Scientist: The target is a bacterial L-dopachrome isomerase, and the site is mostly loops, with some helix and a little strand. The binder is an antibody Fv, numbered sequentially along each chain.

Target: MPFIKVQTNQKVKKEEELLKKLSAEMAEQLGKPESYIMTALEAELKMTFGGSTEKTAFIEVKSIGLKQSMTEELSQFICEFMEKELEIEQDRIYIEFADAPGAMWGWDGGTF

Starting design: VH: EVTLKESGPALVKPTQTLTLTCTFSGFSLSTGGYIDGWIRQPPGKALEWLANIEWSGNKDYNPSLKNRLTISKDTSKNQVVLTMTNMDPVDTATYYCARQEIFFLTVWGQGTMVTVSS VL: DIQMTQSPSSLSASVGDRVTITCLASEDTDAFVAWYQQKPGKAPKLLIYANSRLHSGVPSRFSGSGSGTDYTLTISSLQPEDFATYYCQQNYYNGWTFGGGTKVEIK

Modelled complex:
């Protein structure tokens, strides 16, 4: 089950709209129903990257069955999304991809 | 309790367009996270998925049929509609609508038999 | 798109037998496999979802197991009402891809 979390030092004017757009587009990129996607945002954080407080973001992508072969294309998509939506330069974006087996993913009082 | 009922023609001529309507009765126990769709089964054969539409409006189609299929939703009428163009006798099947609540198809319609013949 | 290859296509069994049906996915489905029972002239009924979870009201003689691309439905002691056709399905990726079905008949 995909979970995408965005941490940024930027102010986000329409946070709910951003999260809904990210949810729909990530569902397409992952090839999964949007009904399975969870997104979260932490904005206006105190952050540095390379010693600079300029615009930056850290994104976590966690999913069951997130294959290593998918990560380069997802990185390109997420970086383009963040640049377009939040005006963050792509070279100031880190992304962590985390794969989990179903047995390590809890839902509805059990695991997958 | 949500129930589903398929409606549409029982007989269609080759090359015609089939329009099937799934009507939902009752309200979902869930406010979101559901997926509605269509599945068909030719007599004596396996289930074949046709199309889905999510609560959000996202759509997916069986790749082998996607040029012939259109799925839509009318929330004011509690309906999901499937259109399939250029019908052929091999498309003779029972057509089911179904709802997936999160990870499983909890609700199926009774199915409607569609025969395609000259 | 993910293909689901189900085997056997049919089997004959007696009441009380242990029945095993397998489903092979063309790609890792990450345990998002469901199993359905269908009797003639009826819509399918859900038995198992998320690989191994029993749907409400399903007898405990039914169980699902597997991982990666290999999944199994087991009926530990076949009952008269279990003679039916069984289908596997993946629903983790877009689309409801079904297996070809397994008809379980009286021996």
């Amino acid at each position: 089950m995909p979970f995408i979390k965005v941490q940024t030092n930027q102010k986000v004017k329409k946070e709910e709209e951003l999260l809904k757009k990210l949810s729909a587009e990530m569902a397409e990129q992952l090839g999964k129903p949007e009904s399975y996607i969870m997104t979260a945002l932490e904005a206006e954080l105190k952050m540095t990257f390379g010693g600079s407080t300029e615009k930056t973001a850290f994104i976590e992508v966690k999913s069951i069955g997130l294959k290593q072969s998918m990560t380069e294309e997802l990185s390109q998509f997420i970086c383009e999304f963040m640049e377009k939506e939040l005006e963050i330069e792509q070279d100031r974006i880190y992304i962590e991809f985390a794969d989990a087996p179903g047995a390590m993913w809890g839902w509805d009082g059990g695991t997958f | 309790e949500v129930t589903l009922k398929e409606s549409g023609p029982a007989l269609v001529k080759p090359t015609q367009t089939l329009t099937l309507t799934c009507t939902f009765s009752g309200f979902s126990l869930s406010t979101g996270g559901y997926i509605d769709g269509w599945i068909r089964q030719p007599p004596g054969k396996a289930l074949e998925w046709l199309a889905n539409i999510e609560w959000s409006g996202n759509k997916d189609y069986n790749p082998s049929l996607k040029n012939r299929l259109t799925i839509s939703k009318d929330t004011s009428k509690n309906q999901v509609v499937l259109t399939m163009t250029n019908m052929d006798p091999v498309d003779t099947a029972t057509y089911y609508c179904a709802r997936q609540e999160i990870f499983f198809l909890t609700v199926w319609g009774q199915g409607t038999m569609v025969t395609v013949s000259s | 798109d993910i293909q689901m290859t189900q085997s056997p296509s049919s089997l004959s069994a007696s009441v009380g037998d242990r029945v095993t049906i397998t489903c092979l996915a063309s790609e890792d489905t990450d345990a998002f496999v469901a199993w359905y029972q269908q009797k003639p002239g009826k819509a399918p009924k859900l038995l198992i979802y998320a690989n191994s979870r029993l749907h409400s009201g399903v007898p405990s003689r039914f169980s699902g197991s597997g991982s990666g691309t290999d999944y199994t439905l087991t009926i530990s002691s076949l009952q008269p009402e279990d003679f039916a056709t069984y289908y596997c399905q993946q629903n983790y990726y877009n689309g409801w891809t079904f297996g070809g079905g397994t008809k379980v008949e009286i021996k």

How do they meet?

Colleague: All the structures and binding outcomes here are computed, not measured. The VH loops meet the target from Pro33 to Tyr36 and around Trp107, while the VL loops reach its Gly31, Lys32, Ile64, Lys67 and Thr111. Both chains touch its Met1 and Phe112.

Scientist: The first mutant takes VH serine 30 to threonine, in CDR-H1, where the serine has no stable contact with the target. Is it a worse binder?

Colleague: No, it is predicted to bind about the same. Threonine doesn't engage the target either, so its extra methyl probably has nothing to act on. The starting design remains the parent, the best design so far, on which new edits are made.

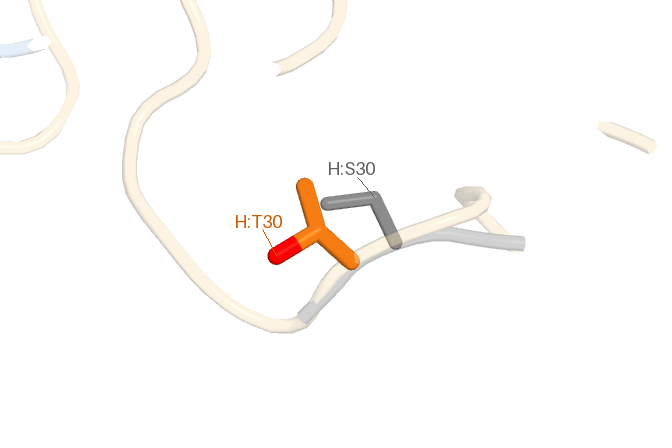
VH serine 30 to threonine, with the old side chain gray and the new one orange; target residues, blue in close-ups, are too distant to appear here. Here and below, any dashes link polar atoms that lie close in one sampled model; the text goes by what most predictions agree on, which may be fewer bonds.

Scientist: In CDR-H3, VH Ile102 rests against target Trp107. Does isoleucine 102 to tyrosine disrupt association?

Colleague: No, modelled association is essentially unaffected, and the parent stays. Tyrosine lies against the same tryptophan and finds no new partner.

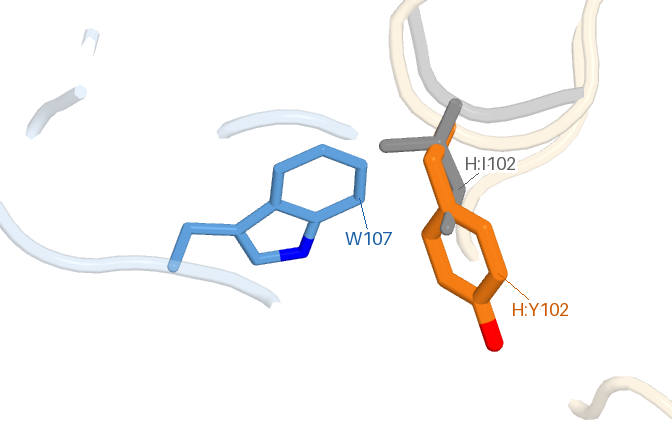
VH isoleucine 102 to tyrosine, beside target Trp107.

Scientist: Now VL phenylalanine 32 to valine, arginine 53 to phenylalanine and asparagine 94 to leucine. Phe32 touches target Met1, Ile64 and Phe112. Arg53 hydrogen-bonds to the target backbone at Thr111, and Asn94 lies against target Gly31 and Lys32, bonding backbone to backbone with the glycine. Any binding penalty?

Colleague: Yes, a predicted penalty, so the edits are dropped. The mutant cannot be placed reliably on the target. Losing the ring at 32 or arginine's hydrogen bond could matter, but there are no contacts to confirm it.

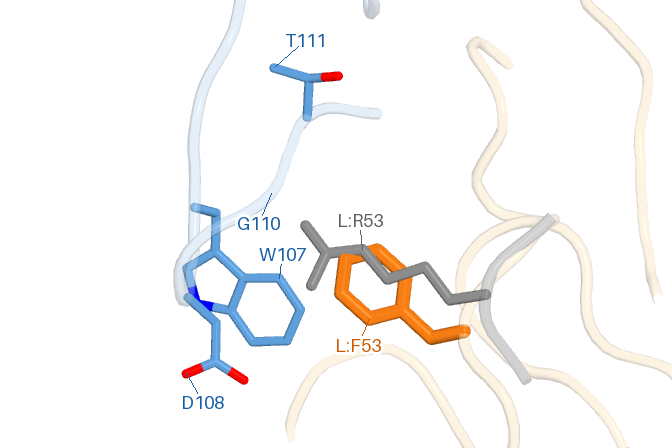
VL arginine 53 to phenylalanine, with target Trp107, Asp108, Gly110 and Thr111.

Scientist: Back at the isoleucine beside target Trp107, is VH isoleucine 102 to tryptophan harmful or helpful?

Colleague: Neither, by the prediction, and the parent is unchanged. Again the only partner is target Trp107, which suggests that aromatic bulk adds little here.

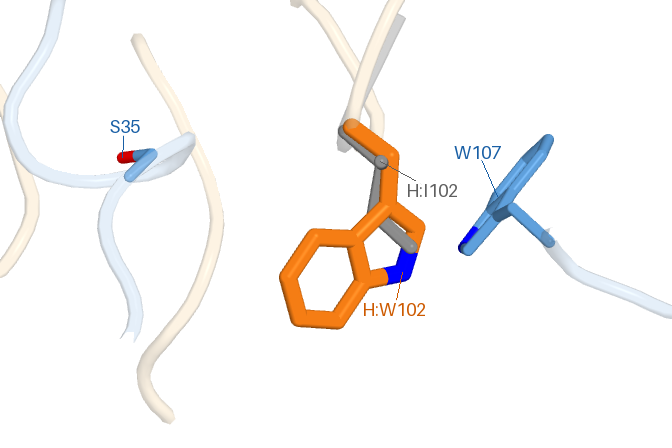
VH isoleucine 102 to tryptophan, near target Ser35 and Trp107.

Scientist: Next, VH glutamine 100 to leucine, with VL asparagine 91 to glycine and asparagine 94 to glutamine. Gln100 and the Asn91 backbone hydrogen-bond to target Tyr36, while Asn94 meets target Gly31 and Lys32. Does this bind worse than the parent?

Colleague: Yes, it is expected to bind worse, and it isn't kept. Its position on the target is uncertain. Leucine's side chain cannot make glutamine's hydrogen bond, and glycine may loosen CDR-L3, but no single edit can be blamed.

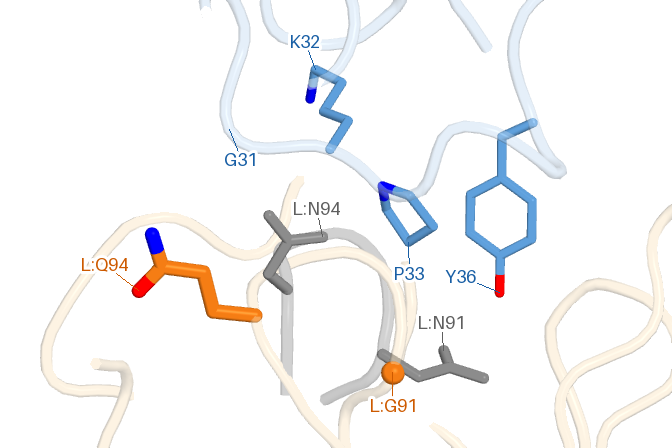
VL asparagine 94 to glutamine and asparagine 91 to glycine, with target Gly31, Lys32, Pro33 and Tyr36.

Scientist: Take VH isoleucine 102 to lysine and phenylalanine 104 to glycine, plus VL phenylalanine 32 to leucine. Ile102 touches target Trp107, Phe104 has no lasting contact, and Phe32 meets target Met1, Ile64 and Phe112. Is association disrupted?

Colleague: No, predicted association is promoted, and this becomes the parent. VH Lys102 still lies along target Trp107 and adds a salt bridge to Asp108. VL Leu32 keeps target Met1 and Phe112 but loses Ile64, and VH Gly104 stays out of contact. VL Tyr49 now reaches target Trp107, and VL Arg53 bonds to the Asp108 backbone. Lysine plausibly suits a ring beside an acid, offering a hydrocarbon stem and a positive tip, though the credit belongs to the set.

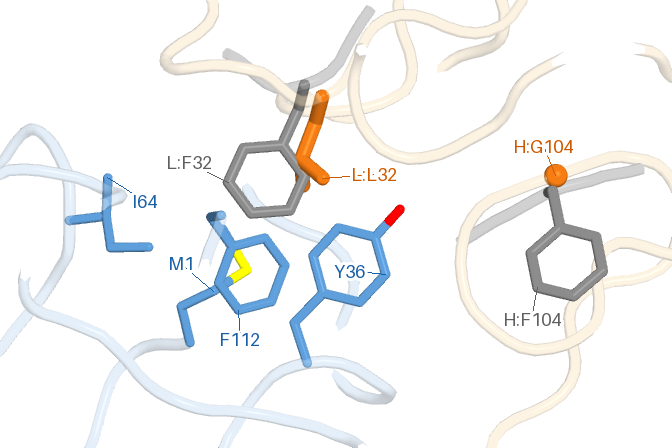
VL phenylalanine 32 to leucine and VH phenylalanine 104 to glycine, with target Met1, Tyr36, Ile64 and Phe112.

Scientist: What about VH serine 56 to phenylalanine, with VL arginine 53 to serine and tyrosine 92 to tryptophan? Ser56 hydrogen-bonds to target Glu34. Arg53 engages target Trp107, Asp108 and Thr111. Tyr92 touches target Met1 and Lys32, bonding to that lysine and the Ile64 backbone. Is there a penalty?

Colleague: Yes, a large computed penalty, so the parent stands. No dependable bound structure emerges. Stripping polar contacts from several loops at once is a possible cause.

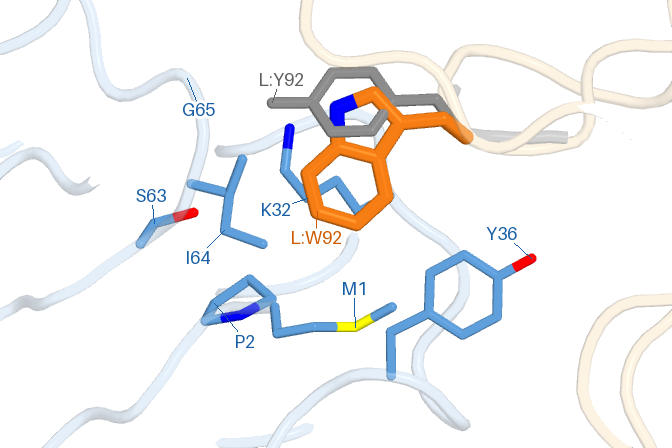
VL tyrosine 92 to tryptophan, among target residues including Met1, Lys32, Tyr36 and Ile64.

Scientist: VL Asn94 has its backbone bond to target Gly31 and leans on Lys32. Is asparagine 94 to phenylalanine, alone, harmful or helpful?

Colleague: Helpful, the prediction says, and it is carried forward. The backbone bond survives, and the ring spreads over target Glu28, Gly31, Lys32 and Pro33. VL Thr29 also gains target Lys67, and VL Tyr92 gains target Tyr36 and a hydrogen bond to Ser63. The likely benefit is more buried surface without disturbing the backbone pairing. The earlier leucine and glutamine here came with other edits, so they make no clean comparison.

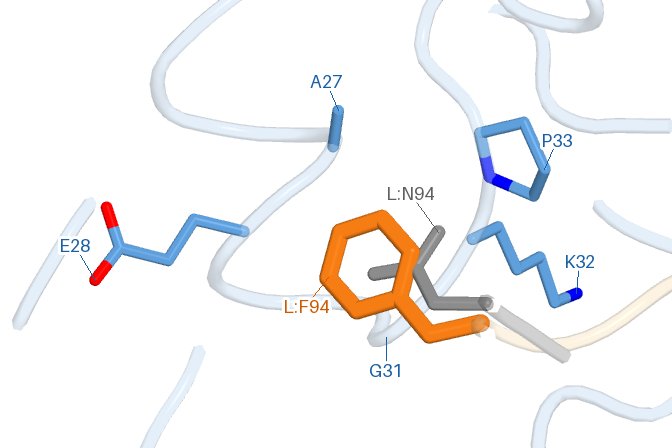
VL asparagine 94 to phenylalanine, with target Ala27, Glu28, Gly31, Lys32 and Pro33.

Scientist: Now VL asparagine 91 to histidine, tyrosine 92 to leucine and phenylalanine 94 to isoleucine. The Asn91 backbone bonds to target Tyr36, and the two rings have the contacts you just described. Is this a worse binder?

Colleague: Yes, it is predicted to bind far worse and is discarded. VL His91 adds a hydrogen bond to target Tyr36, but VL Leu92 keeps only target Lys32, and VL Ile94 only its backbone bond. Thinner packing along CDR-L3 may outweigh the gain, though the edits aren't separated.

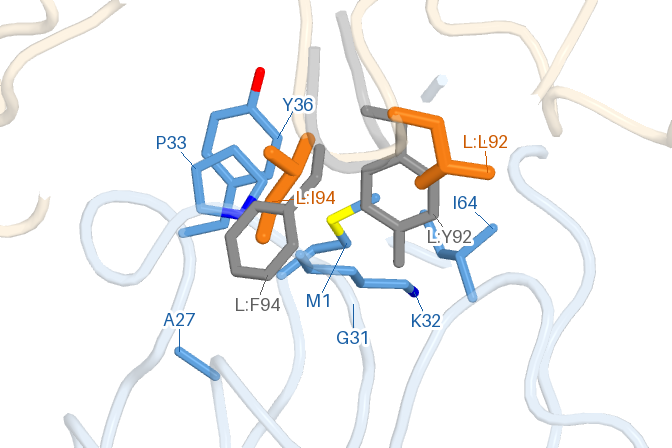
VL tyrosine 92 to leucine and phenylalanine 94 to isoleucine, near target Gly31, Lys32, Pro33, Tyr36 and Ile64.

Scientist: Another mutant combines VH serine 56 to threonine with VL aspartate 30 to glycine and tyrosine 92 to leucine. Ser56 bonds to target Glu34, Asp30 touches target Ile64, and Tyr92 reaches target Met1, Lys32, Tyr36, Ser63 and Ile64. Does that disrupt association?

Colleague: No, computed association is about the same, so the parent stays. VH Thr56 only grazes target Glu34, and VH Asn58 loses its bond there. VL Gly30 brushes the target, and VL Leu92 holds just Lys32. A new salt bridge from VL Glu27 to target Lys67 may compensate. Evidently the tyrosine is replaceable in this setting.

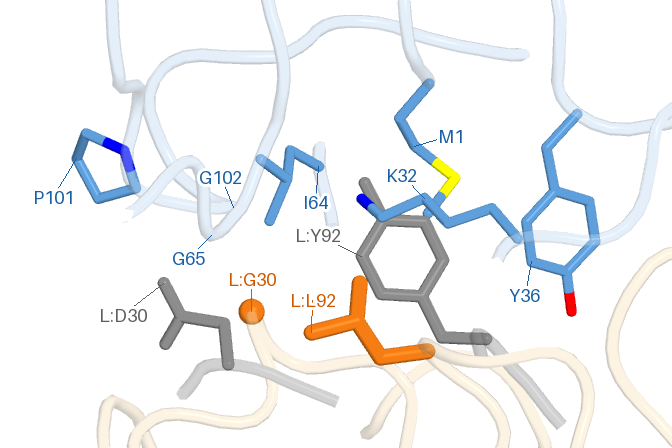
VL tyrosine 92 to leucine and aspartate 30 to glycine, with target Met1, Lys32, Tyr36, Ile64 and Gly102.

Scientist: Suppose VL aspartate 30 to glycine and tyrosine 92 to leucine, both beside target Ile64, come instead with VL alanine 31 to glycine. The alanine has no consistent contact. Any penalty?

Colleague: None; it's a predicted bonus, and this is the new parent. VL Leu92 meets both target Lys32 and Ile64. Both glycines skim target Phe112, and the VL Glu27 salt bridge appears again. The gain comes despite VH Asn58 losing its bond to target Glu34 and VH Glu54 sitting near that like charge. Adjacent glycines may let CDR-L1 settle better, but this mutant also retains VH Ser56, so either difference from the previous one could count.

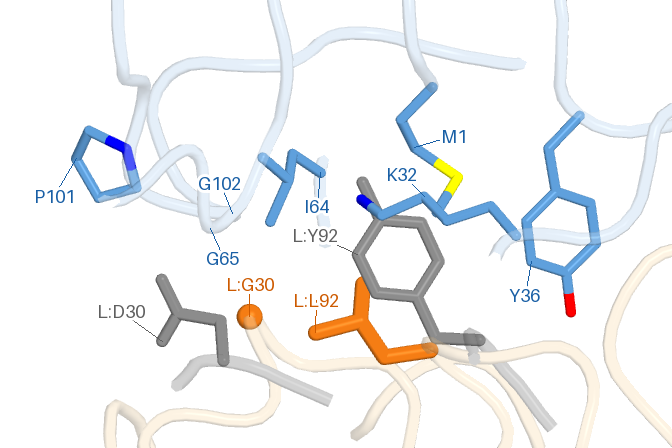
VL tyrosine 92 to leucine and aspartate 30 to glycine in this mutant, near target Lys32, Ile64, Gly65, Pro101 and Gly102.

Scientist: Next are VH phenylalanine 103 to tryptophan, VL glycine 31 to leucine and VL leucine 32 to tryptophan. Phe103 nestles among target Met1, Tyr36, Trp107 and Phe112. Leu32 shares that Met1 and Phe112, and Gly31 skims the latter. Harmful or helpful?

Colleague: Very harmful, according to the prediction, so none is kept. VH Trp103 loses target Met1 and Phe112. VL Trp32 touches those and Tyr36, VL Leu31 reaches target Gly102 and Phe112, and VL Phe94 slips off target Lys32. Enlarging all three side chains probably crowds this hydrophobic patch.

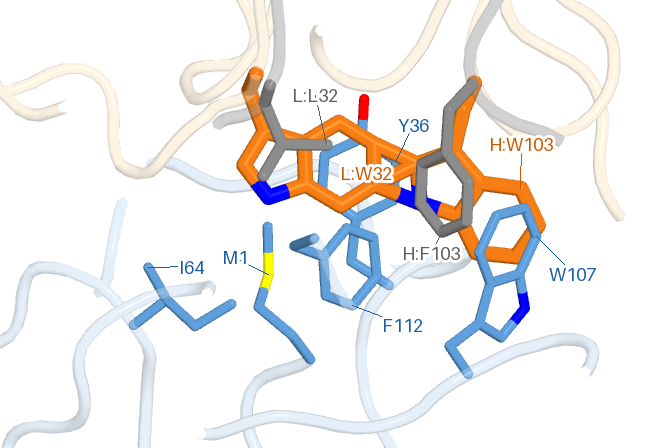
VH phenylalanine 103 to tryptophan and VL leucine 32 to tryptophan, with target Met1, Tyr36, Ile64, Trp107 and Phe112.

Scientist: In CDR-L2, VL Ser52 has no regular partner on the target. Is the binder worse after serine 52 to histidine?

Colleague: No, it is expected to bind about equally, and serine stays. Histidine adds a hydrogen bond to the target backbone at Thr111. The contacts don't explain why that brings no gain.

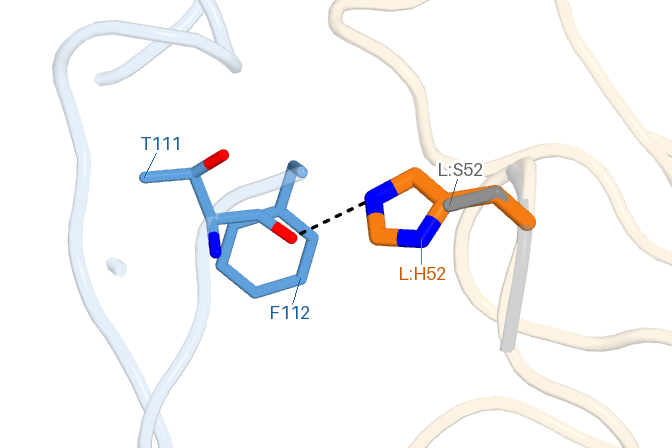
VL serine 52 to histidine, beside target Thr111 and Phe112.

Scientist: Its neighbour VL Arg53 lies against target Trp107, forms a salt bridge with Asp108, and bonds to the backbone of both and of Thr111. Does arginine 53 to asparagine disrupt association?

Colleague: Yes, modelled association is weakened, so arginine stays. Asparagine holds none of those contacts, presumably because it is too short to reach the loop and has no charge to offer the aspartate.

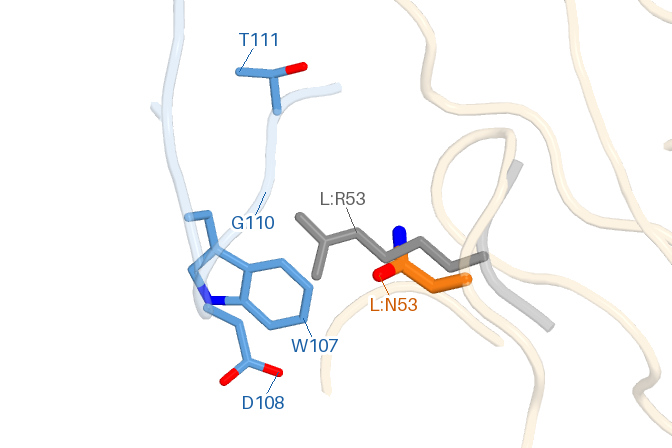
VL arginine 53 to asparagine, with target Trp107, Asp108, Gly110 and Thr111.

Scientist: Consider VH phenylalanine 103 to tyrosine, with VL tyrosine 93 to serine and phenylalanine 94 to tyrosine. Phe103 sits in the patch around target Met1, Tyr93 touches target Lys32, and Phe94 covers target Lys32 and Pro33. Any binding penalty?

Colleague: Yes, a penalty is predicted, and the parent is retained. VH Tyr103 keeps its aromatic partners but loses target Met1. VL Ser93 only brushes target Gly31 and Pro33, while VL Tyr94 keeps that proline and its backbone bond. VL positions 92 to 94 all lose their hold on target Lys32. Uncovering that lysine or putting a hydroxyl into the hydrophobic patch could be responsible.

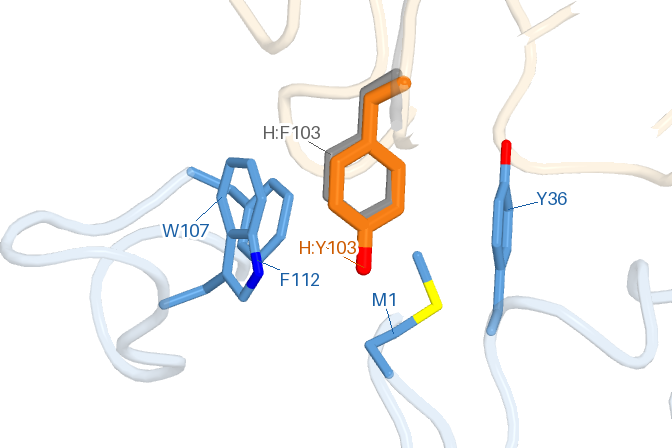
VH phenylalanine 103 to tyrosine, among target Met1, Tyr36, Trp107 and Phe112.

Scientist: Which design comes out best overall?

Colleague: The one with VH Lys102 and Gly104 and VL Gly30, Gly31, Leu32, Leu92 and Phe94. It is predicted to bind far better than the start, with a confidently modelled interface.

Final design: VH: EVTLKESGPALVKPTQTLTLTCTFSGFSLSTGGYIDGWIRQPPGKALEWLANIEWSGNKDYNPSLKNRLTISKDTSKNQVVLTMTNMDPVDTATYYCARQEKFGLTVWGQGTMVTVSS VL: DIQMTQSPSSLSASVGDRVTITCLASEDTGGLVAWYQQKPGKAPKLLIYANSRLHSGVPSRFSGSGSGTDYTLTISSLQPEDFATYYCQQNLYFGWTFGGGTKVEIK

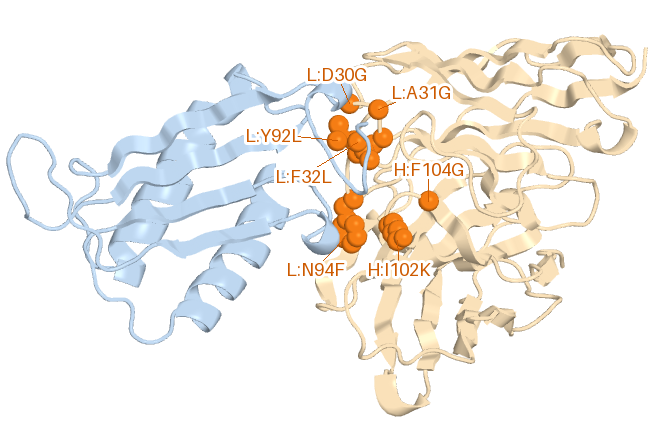
The final complex, with the target pale blue, the binder pale orange and side chains that differ from the start as orange spheres.

Scientist: So what does this target want from a binder?

Colleague: The clearest lessons come from single edits. The predictions favor a long, positive arginine at VL 53 for the target loop bearing Trp107, Asp108 and Thr111. They also favor phenylalanine at VL 94, covering target Lys32 and Pro33 while its backbone pairs with Gly31.

The combined edits suggest moderately sized hydrophobic side chains around target Met1, Ile64 and Phe112, namely VH Phe103 and VL Leu32 and Leu92, with glycines at VL 30 and 31. Lysine is favored at VH 102 as part of a set, although the final model shows only its contact with target Trp107, without the salt bridge. That model also keeps VH Gln100 and the VL Asn91 backbone bonded to target Tyr36, VH Ser56 bonded to target Glu34, VL Tyr93 against target Lys32, and VL Glu27 paired with target Lys67.

The predictions argue against shortening VL Arg53, crowding the hydrophobic patch with several larger side chains, or thinning the CDR-L3 packing around target Lys32. Aromatic rings at VH 102 and an extra hydrogen bond from VL 52 bring no expected gain.